Client: The target is a bacterial Rieske domain-containing protein: MSRHVVCSADELPPGARRTAFVDGREIALFNVGGQLHALLNRCPHGGARICNGVITGIATSSGPGDYRLERDGEFLRCPWHGWEFELATGQSWCDPRTTRLRNYEVRRESGGNLVKGPYVAERFPVVVENDYIIVEL

The starting minibinder is: MKEKVEQAKRLRASGKPLVVEVGGEVQAVPAESSAYQTAYKFVLMIAKAYKSFEDFEKDVYKLADFFNSVGLATEAEVAKAILEKLSN

Here is the predicted structure of the unmutated complex.
């Protein structure tokens, strides 16, 4: 497993998506309300570029006329044939045993922190600066 | 409505895609896709709940409106296509 710096965090703000070439693979990156996801940018069904997919949830109902969308932001719909995959796992909904997107670990690391040292002169606020997006393969 | 429920089950079991138009583009929606499965599940639930085809039809349009309102346009069109197949 290797760690790859993809971009600064401000290049992938909430609601944004992008692609990156990481260790020989094209990876689709999504920031969904502050949650980061990295998936192989190829739908396992037909090879569609996942970065063009729709972020959505699952429809549920307690009975006729009572419909709601749950877990909004947790699923990615393939742009070609409407296949949906859970972003966190790559698990498909139609046949989870035979179709699965590659799920990759994504996290954010701070680019700058000040920590309290053993000496006390003048105190400073701790500042979090631009973070970098890291993909692990 | 029992006959329509069985018709819907036979349609699903045929394994044939439903051809619909979404955003001006024609799509063949596979029977195994999550869009088809979701639309079918809800249409079947509605069909089992109503005695009259008229009430069933009205609620399928409500379902389609819901799907559209949450960005599930493919599901909306599949639900309406299933309804059309049952309208004879």
């Amino acid at each position: 497993m290797s760690r790859h710096v993809v971009c600064s965090a401000d290049e992938l703000p909430p609601g944004a998506r992008r692609t990156a070439f990481v260790d020989g693979r094209e990876i689709a990156l999504f920031n969904v309300g502050g949650q980061l996801h990295a998936l192989l940018n190829r739908c396992p069904h037909g090879g569609a570029r996942i970065c063009n997919g729709v972020i959505t949830g699952i429809a549920t109902s307690s009975g006729p006329g009572d419909y709601r969308l749950e877990r909004d932001g947790e699923f990615l719909r393939c742009p070609w044939h409407g296949w949906e995959f859970e972003l966190a796992t790559g698990q498909s909904w139609c046949d989870p045993r035979t179709t699965r997107l590659r799920n990759y670990e994504v996290r954010r690391e701070s680019g700058g922190n000040l920590v309290k040292g053993p000496y006390v002169a003048e105190r400073f606020p701790v500042v979090v600066e631009n973070d970098y997006i890291i993909v692990e393969l | 409505m029992k006959e329509k429920v069985e018709q819907a089950k036979r349609l699903r079991a045929s394994g044939k895609p439903l051809v619909v138009e979404v955003g001006g583009e024609v799509q063949a929606v596979p029977a195994e896709s999550s869009a088809y499965q979701t639309a079918y599940k809800f249409v079947l639930m509605i069909a089992k709940a109503y005695k009259s085809f008229e009430d069933f039809e009205k609620d399928v349009y409500k379902l389609a409106d819901f799907f559209n309102s949450v960005g599930l346009a493919t599901e909306a069109e599949v639900a309406k296509a299933i309804l059309e197949k049952l309208s004879n």

Consultant: All structures and binding effects here are computed predictions, not measurements.

Client: The first candidate changes the binder's glutamine 27 to histidine and aspartate 59 to glutamate. Gln27, on strand 2, grazes target Trp80. Asp59, in helix 3, touches target Pro64 and hydrogen-bonds to Tyr67 and the Gly65 backbone. What happens?

Consultant: The modelled interaction gets stronger, making this the current lead. His27 rests against target Trp80 and His81, while Glu59 keeps the aspartate's contacts. The added ring packing may help, though neither mutation is isolated.

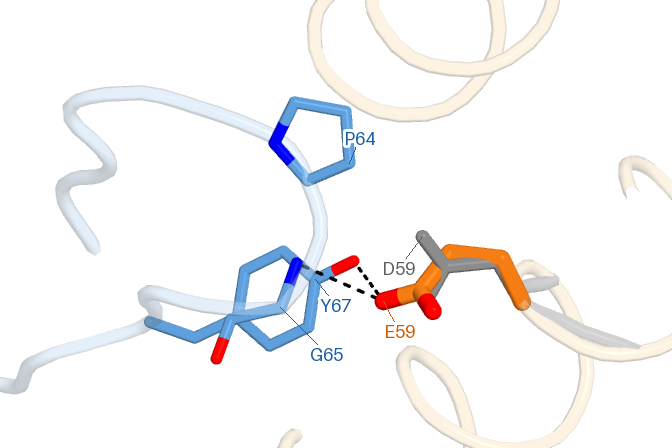
Aspartate 59 (gray, overlaid on the new pose) to glutamate (orange), with target Pro64, Gly65 and Tyr67 (blue). Dashes in these pictures mark polar contacts in a single prediction; only those that persist from model to model count as bonds in the text.

Client: What about valine 29 to phenylalanine on strand 2, with phenylalanine 66 to leucine in helix 3? Val29 brushes target His81; Phe66 lies against target Tyr67 and Arg68.

Consultant: The modelled interaction gets far weaker. No reliable placement emerges, so contacts cannot explain why.

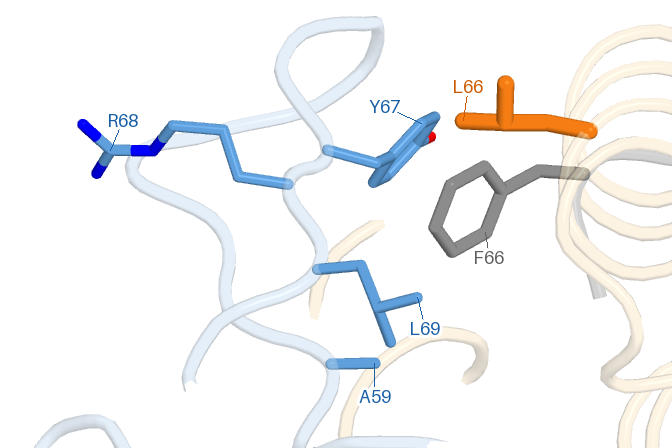
Phenylalanine 66 to leucine, with target Tyr67, Arg68 and Leu69.

Client: And phenylalanine 42 to methionine, with leucine 72 to threonine? Phe42, in helix 2, covers target Ala59, Thr60, Ser61 and Tyr67; loop residue Leu72 meets target Thr56 and Arg77.

Consultant: That weakens the modelled interaction. The binder shifts, Met42 loses target Ser61 and Tyr67, and Thr72 loses target Arg77. The smaller side chains probably cover these strands less well.

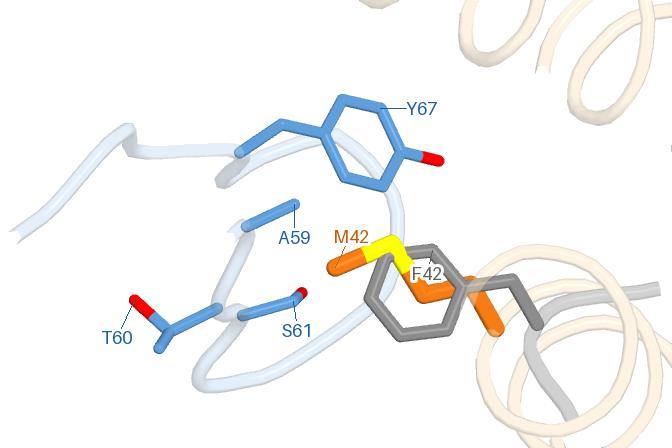
Phenylalanine 42 to methionine, with target Ala59, Thr60, Ser61 and Tyr67.

Client: Next come histidine 27 to arginine, glutamate 32 to arginine and glutamate 59 to lysine. Loop residue Glu32 touches target Trp83; the others sit as described.

Consultant: The modelled interaction stays about the same, so the current lead stands. Arg27 hydrogen-bonds to the target backbone at Pro79 and Trp80, but Lys59 loses the glutamate's hydrogen bonds and Arg32 nears the target's like-charged Arg97. Gains and losses may cancel.

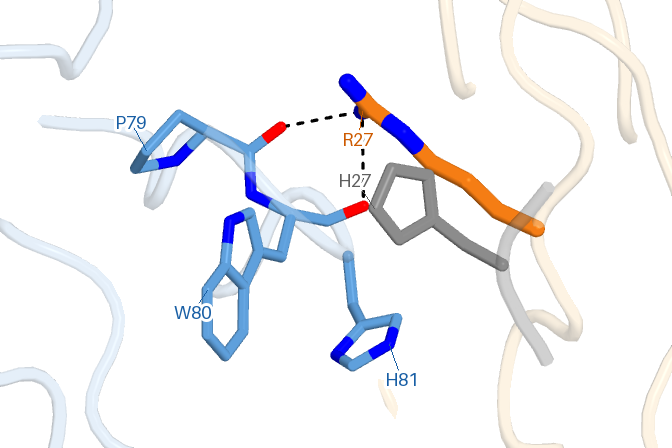
Histidine 27 to arginine, with target Pro79, Trp80 and His81.

Client: In helix 2, how about threonine 38 to valine and isoleucine 46 to proline? Thr38 skims target Ala59, and Ile46 just reaches target Pro64 and Tyr67.

Consultant: A much weaker modelled interaction results, with no dependable pose. Proline plausibly disrupts the helix.

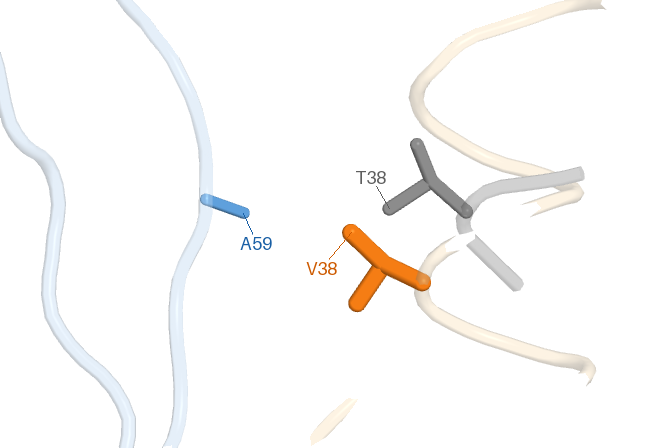
Threonine 38 to valine, overlaid on the earlier pose, with target Ala59.

Client: Consider phenylalanine 42 to histidine, plus threonine 74 to isoleucine and glutamate 75 to aspartate in helix 4. Phe42 spans target Ala59 to Ser61 and Tyr67, Thr74 touches target Gly82, and Glu75 salt-bridges target Arg77.

Consultant: The modelled interaction strengthens, and all three carry forward. His42 retains target Ala59 and Tyr67, Asp75 keeps the bridge, and Ile74 reaches target Trp80 and His81, whose rings may suit a nonpolar neighbour. Binder Arg12 also pairs with target Asp95.

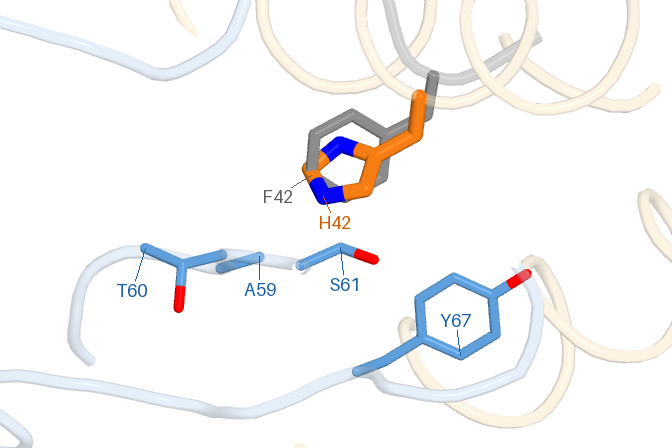
Phenylalanine 42 to histidine, with target Ala59, Thr60, Ser61 and Tyr67.

Client: What of alanine 31 to glycine and glutamate 59 to leucine? Loop residue Ala31 touches target Thr98; Glu59 hydrogen-bonds to target Gly65 and Tyr67.

Consultant: The modelled interaction weakens sharply, leaving the pose uncertain. Leucine's side chain cannot hydrogen-bond and glycine loosens loops; either could matter.

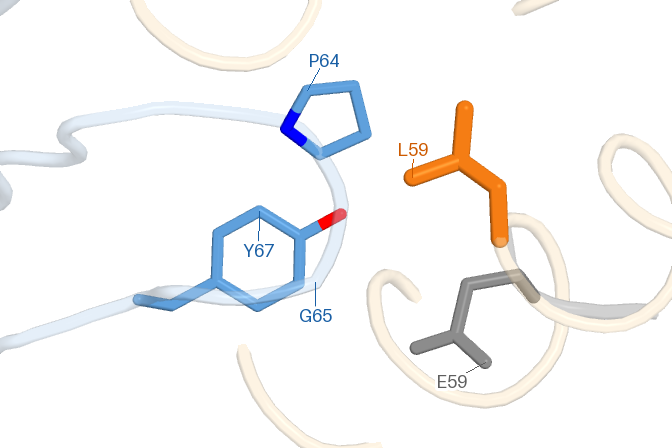
Glutamate 59 to leucine, with target Pro64, Gly65 and Tyr67.

Client: In the loops, take serine 33 to arginine and leucine 72 to phenylalanine. Ser33 contacts target Trp83; Leu72 contacts target Thr56 and Arg77.

Consultant: Here the modelled interaction is far weaker. Arg33 moves to target His81, and Phe72 meets target Leu69 and Arg77. Binder His27 and Pro30 lose target Trp80 and His81, suggesting that the added bulk displaces them.

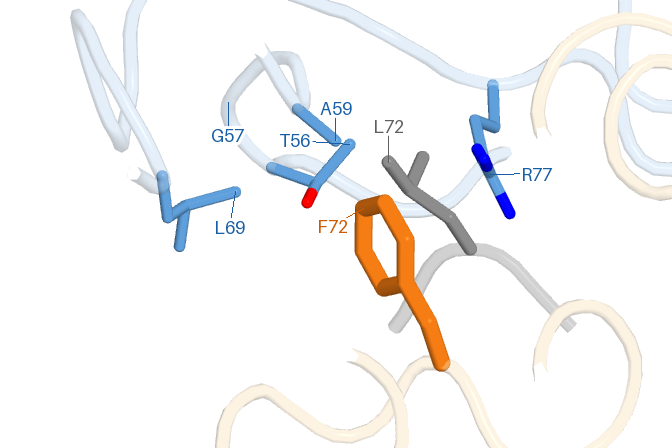
Leucine 72 to phenylalanine, with target Thr56, Leu69 and Arg77.

Client: Suppose serine 33 to arginine accompanies valine 70 to leucine and isoleucine 74 to leucine? Ser33 meets target Trp83, and Ile74 target Trp80 and His81. Val70, in helix 3, touches target Leu69 and hydrogen-bonds through its backbone to target Thr56.

Consultant: The modelled interaction gets much weaker. Without a trustworthy pose, the cause stays open.

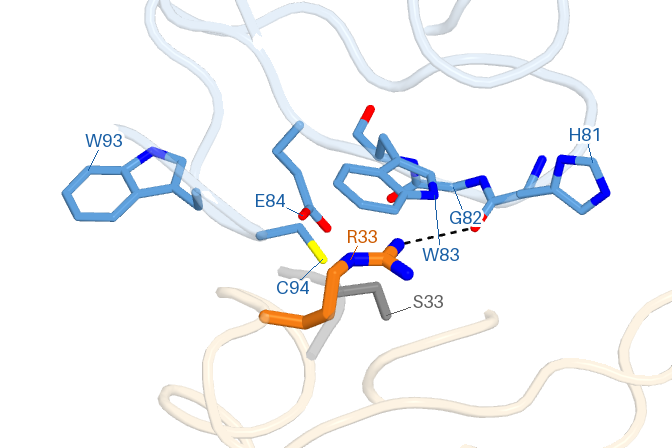
Serine 33 to arginine, with target His81, Gly82, Trp83 and Glu84.

Client: And alanine 31 to valine, glutamate 59 to glutamine and glycine 71 to alanine? Ala31 meets target Thr98, Glu59 holds target Gly65 and Tyr67, and loop residue Gly71 grazes target Val54.

Consultant: Together they greatly weaken the modelled interaction. No clear placement remains; crowded loops or the lost charge are only guesses.

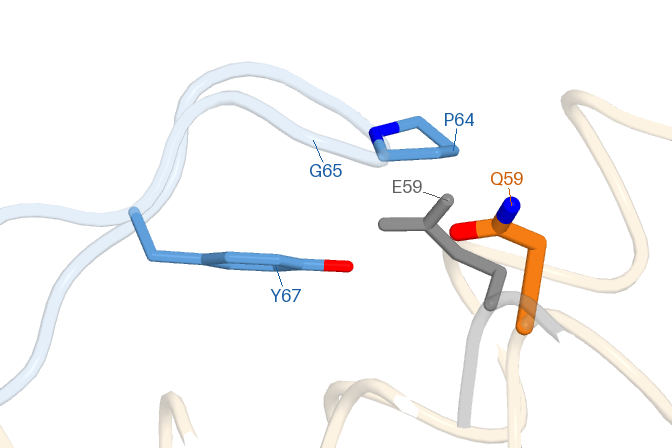
Glutamate 59 to glutamine, overlaid on the earlier pose, with target Pro64, Gly65 and Tyr67.

Client: How about serine 33 to aspartate, beside target Trp83, with glutamate 59 to arginine, beside target Pro64, Gly65 and Tyr67?

Consultant: The modelled interaction becomes far weaker, with no settled pose. An earlier candidate tolerates Lys59, so charge reversal alone may not explain it.

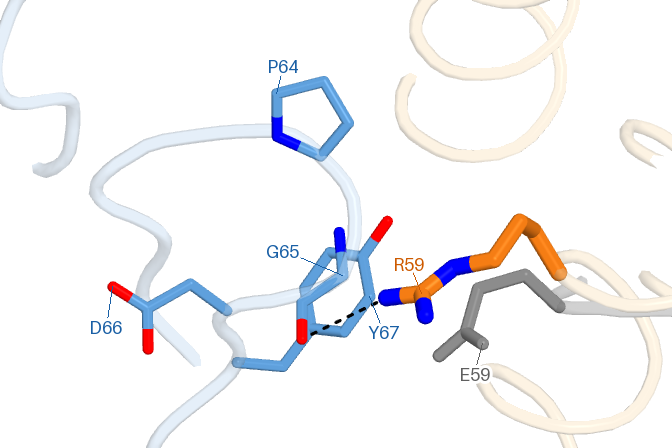
Glutamate 59 to arginine, with target Pro64, Gly65, Asp66 and Tyr67.

Client: What follows from histidine 27 to glutamine and aspartate 75 to glutamate? His27 now touches target Trp80 and hydrogen-bonds to its backbone; Asp75 pairs with target Arg77.

Consultant: A weaker modelled interaction. Glu75 keeps the salt bridge, while Gln27 touches target Trp80 without the hydrogen bond, and binder Ile46 loses target Pro64. These losses may contribute.

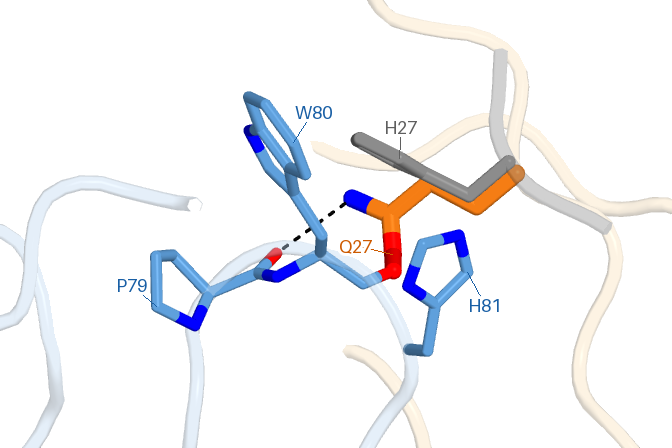
Histidine 27 to glutamine, with target Pro79, Trp80 and His81.

Client: Then proline 30 to tyrosine and isoleucine 74 to leucine? Loop residue Pro30 leans on target His81, and Ile74 on target Trp80 and His81.

Consultant: The modelled interaction weakens greatly. The binder shifts, Tyr30 finds no lasting partner, and Leu74 keeps only target His81. This target loop probably demands a close fit.

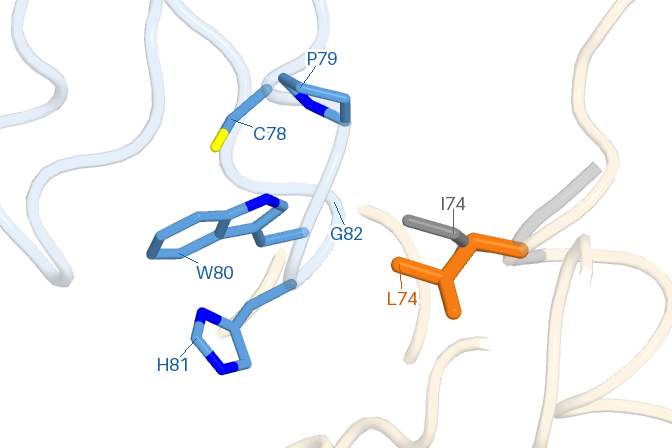
Isoleucine 74 to leucine, with target Pro79, Trp80 and His81.

Client: What about valine 29 to isoleucine and lysine 41 to arginine? Val29 brushes target His81; Lys41, in helix 2, salt-bridges target Glu109.

Consultant: This candidate has a stronger modelled interaction and becomes the current lead. Ile29 settles against target His81, and Arg41 trades the bridge for a hydrogen bond to the target's Ala59 backbone. These gains apparently also outweigh losing binder Arg12's bridge to target Asp95 and binder His27's hydrogen bond.

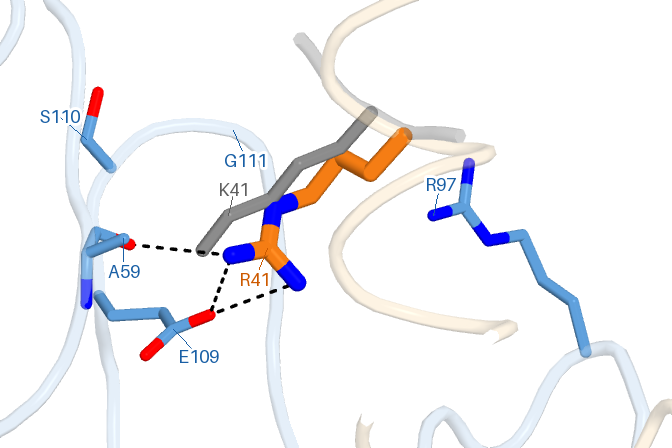
Lysine 41 to arginine, with target Ala59, Arg97 and Glu109.

Client: Consider glutamate 32 to methionine, alanine 49 to leucine and isoleucine 74 to asparagine. Glu32 meets target Trp83; Ala49, in helix 2, target Pro64; and Ile74 target Pro79, Trp80 and His81.

Consultant: The modelled interaction gets weaker. Met32 adds target Leu101 and Pro118, and Leu49 keeps target Pro64. Asn74 touches target Gly82 and hydrogen-bonds to the Trp80 backbone, but gives up the ring packing, possibly the greater cost.

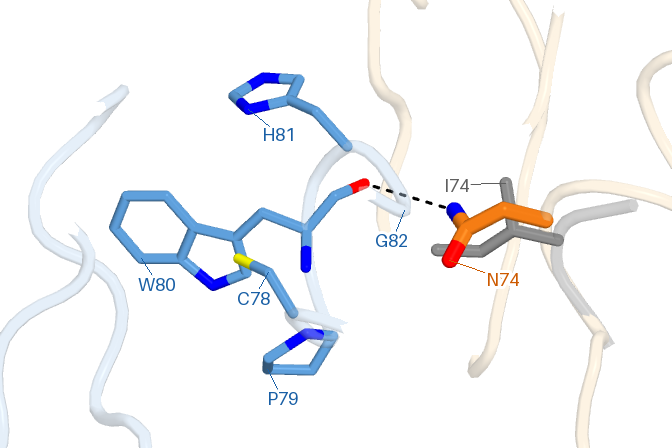
Isoleucine 74 to asparagine, with target Pro79, Trp80, His81 and Gly82.

Client: And alanine 35 to arginine with arginine 41 to tyrosine, both in helix 2? Ala35 shares a backbone-to-backbone hydrogen bond with target Gly82; Arg41 bonds to target Ala59.

Consultant: They make the modelled interaction far weaker. Tyr41 turns to target Asp95 and Arg97, while Arg35 meets target Arg77, probably with repulsion. Binder His27, Ile29 and Glu32 lose their packing.

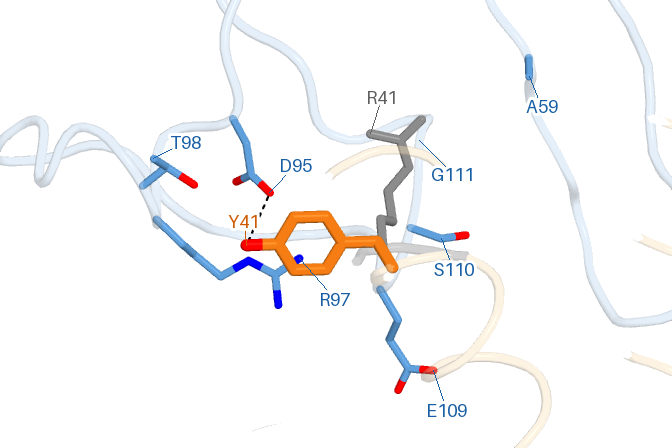
Arginine 41 to tyrosine, with target Ala59, Asp95 and Arg97.

Client: Which design comes out best overall?

Consultant: The one carrying His27, Ile29, Arg41, His42, Glu59, Ile74 and Asp75, with a confidently predicted interface and a modelled interaction far stronger than at the start: MKEKVEQAKRLRASGKPLVVEVGGEVHAIPAESSAYQTAYRHVLMIAKAYKSFEDFEKEVYKLADFFNSVGLAIDAEVAKAILEKLSN

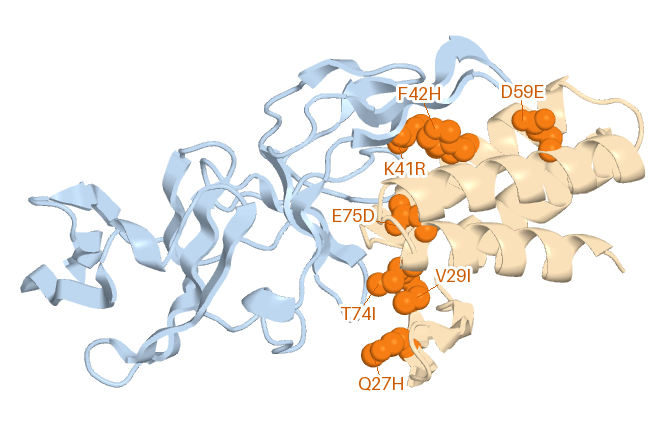
The final complex, with the target pale blue, the binder pale orange and mutated side chains as orange spheres.

Client: What does this target want from a binder?

Consultant: The predictions favor close packing around target Pro79, Trp80 and His81, supplied by the binder's His27 ring and nonpolar Ile29, Pro30 and Ile74. Small binder residues, Ser33 and Ala35, suit the surface at target Trp83 and Gly82.

Around target Tyr67, they favor rings at binder positions 42 and 66 and a hydrogen-bonding acid at 59. Binder Arg41 supplies a hydrogen bond to the target's Ala59 backbone, while target Arg77 takes leucine at binder position 72 and an acid at 75.

They disfavor proline within helix 2, extra bulk at binder positions 30, 33 and 35, and replacing Ile74 with leucine or asparagine. Because every candidate combines mutations, each single-position preference remains an inference.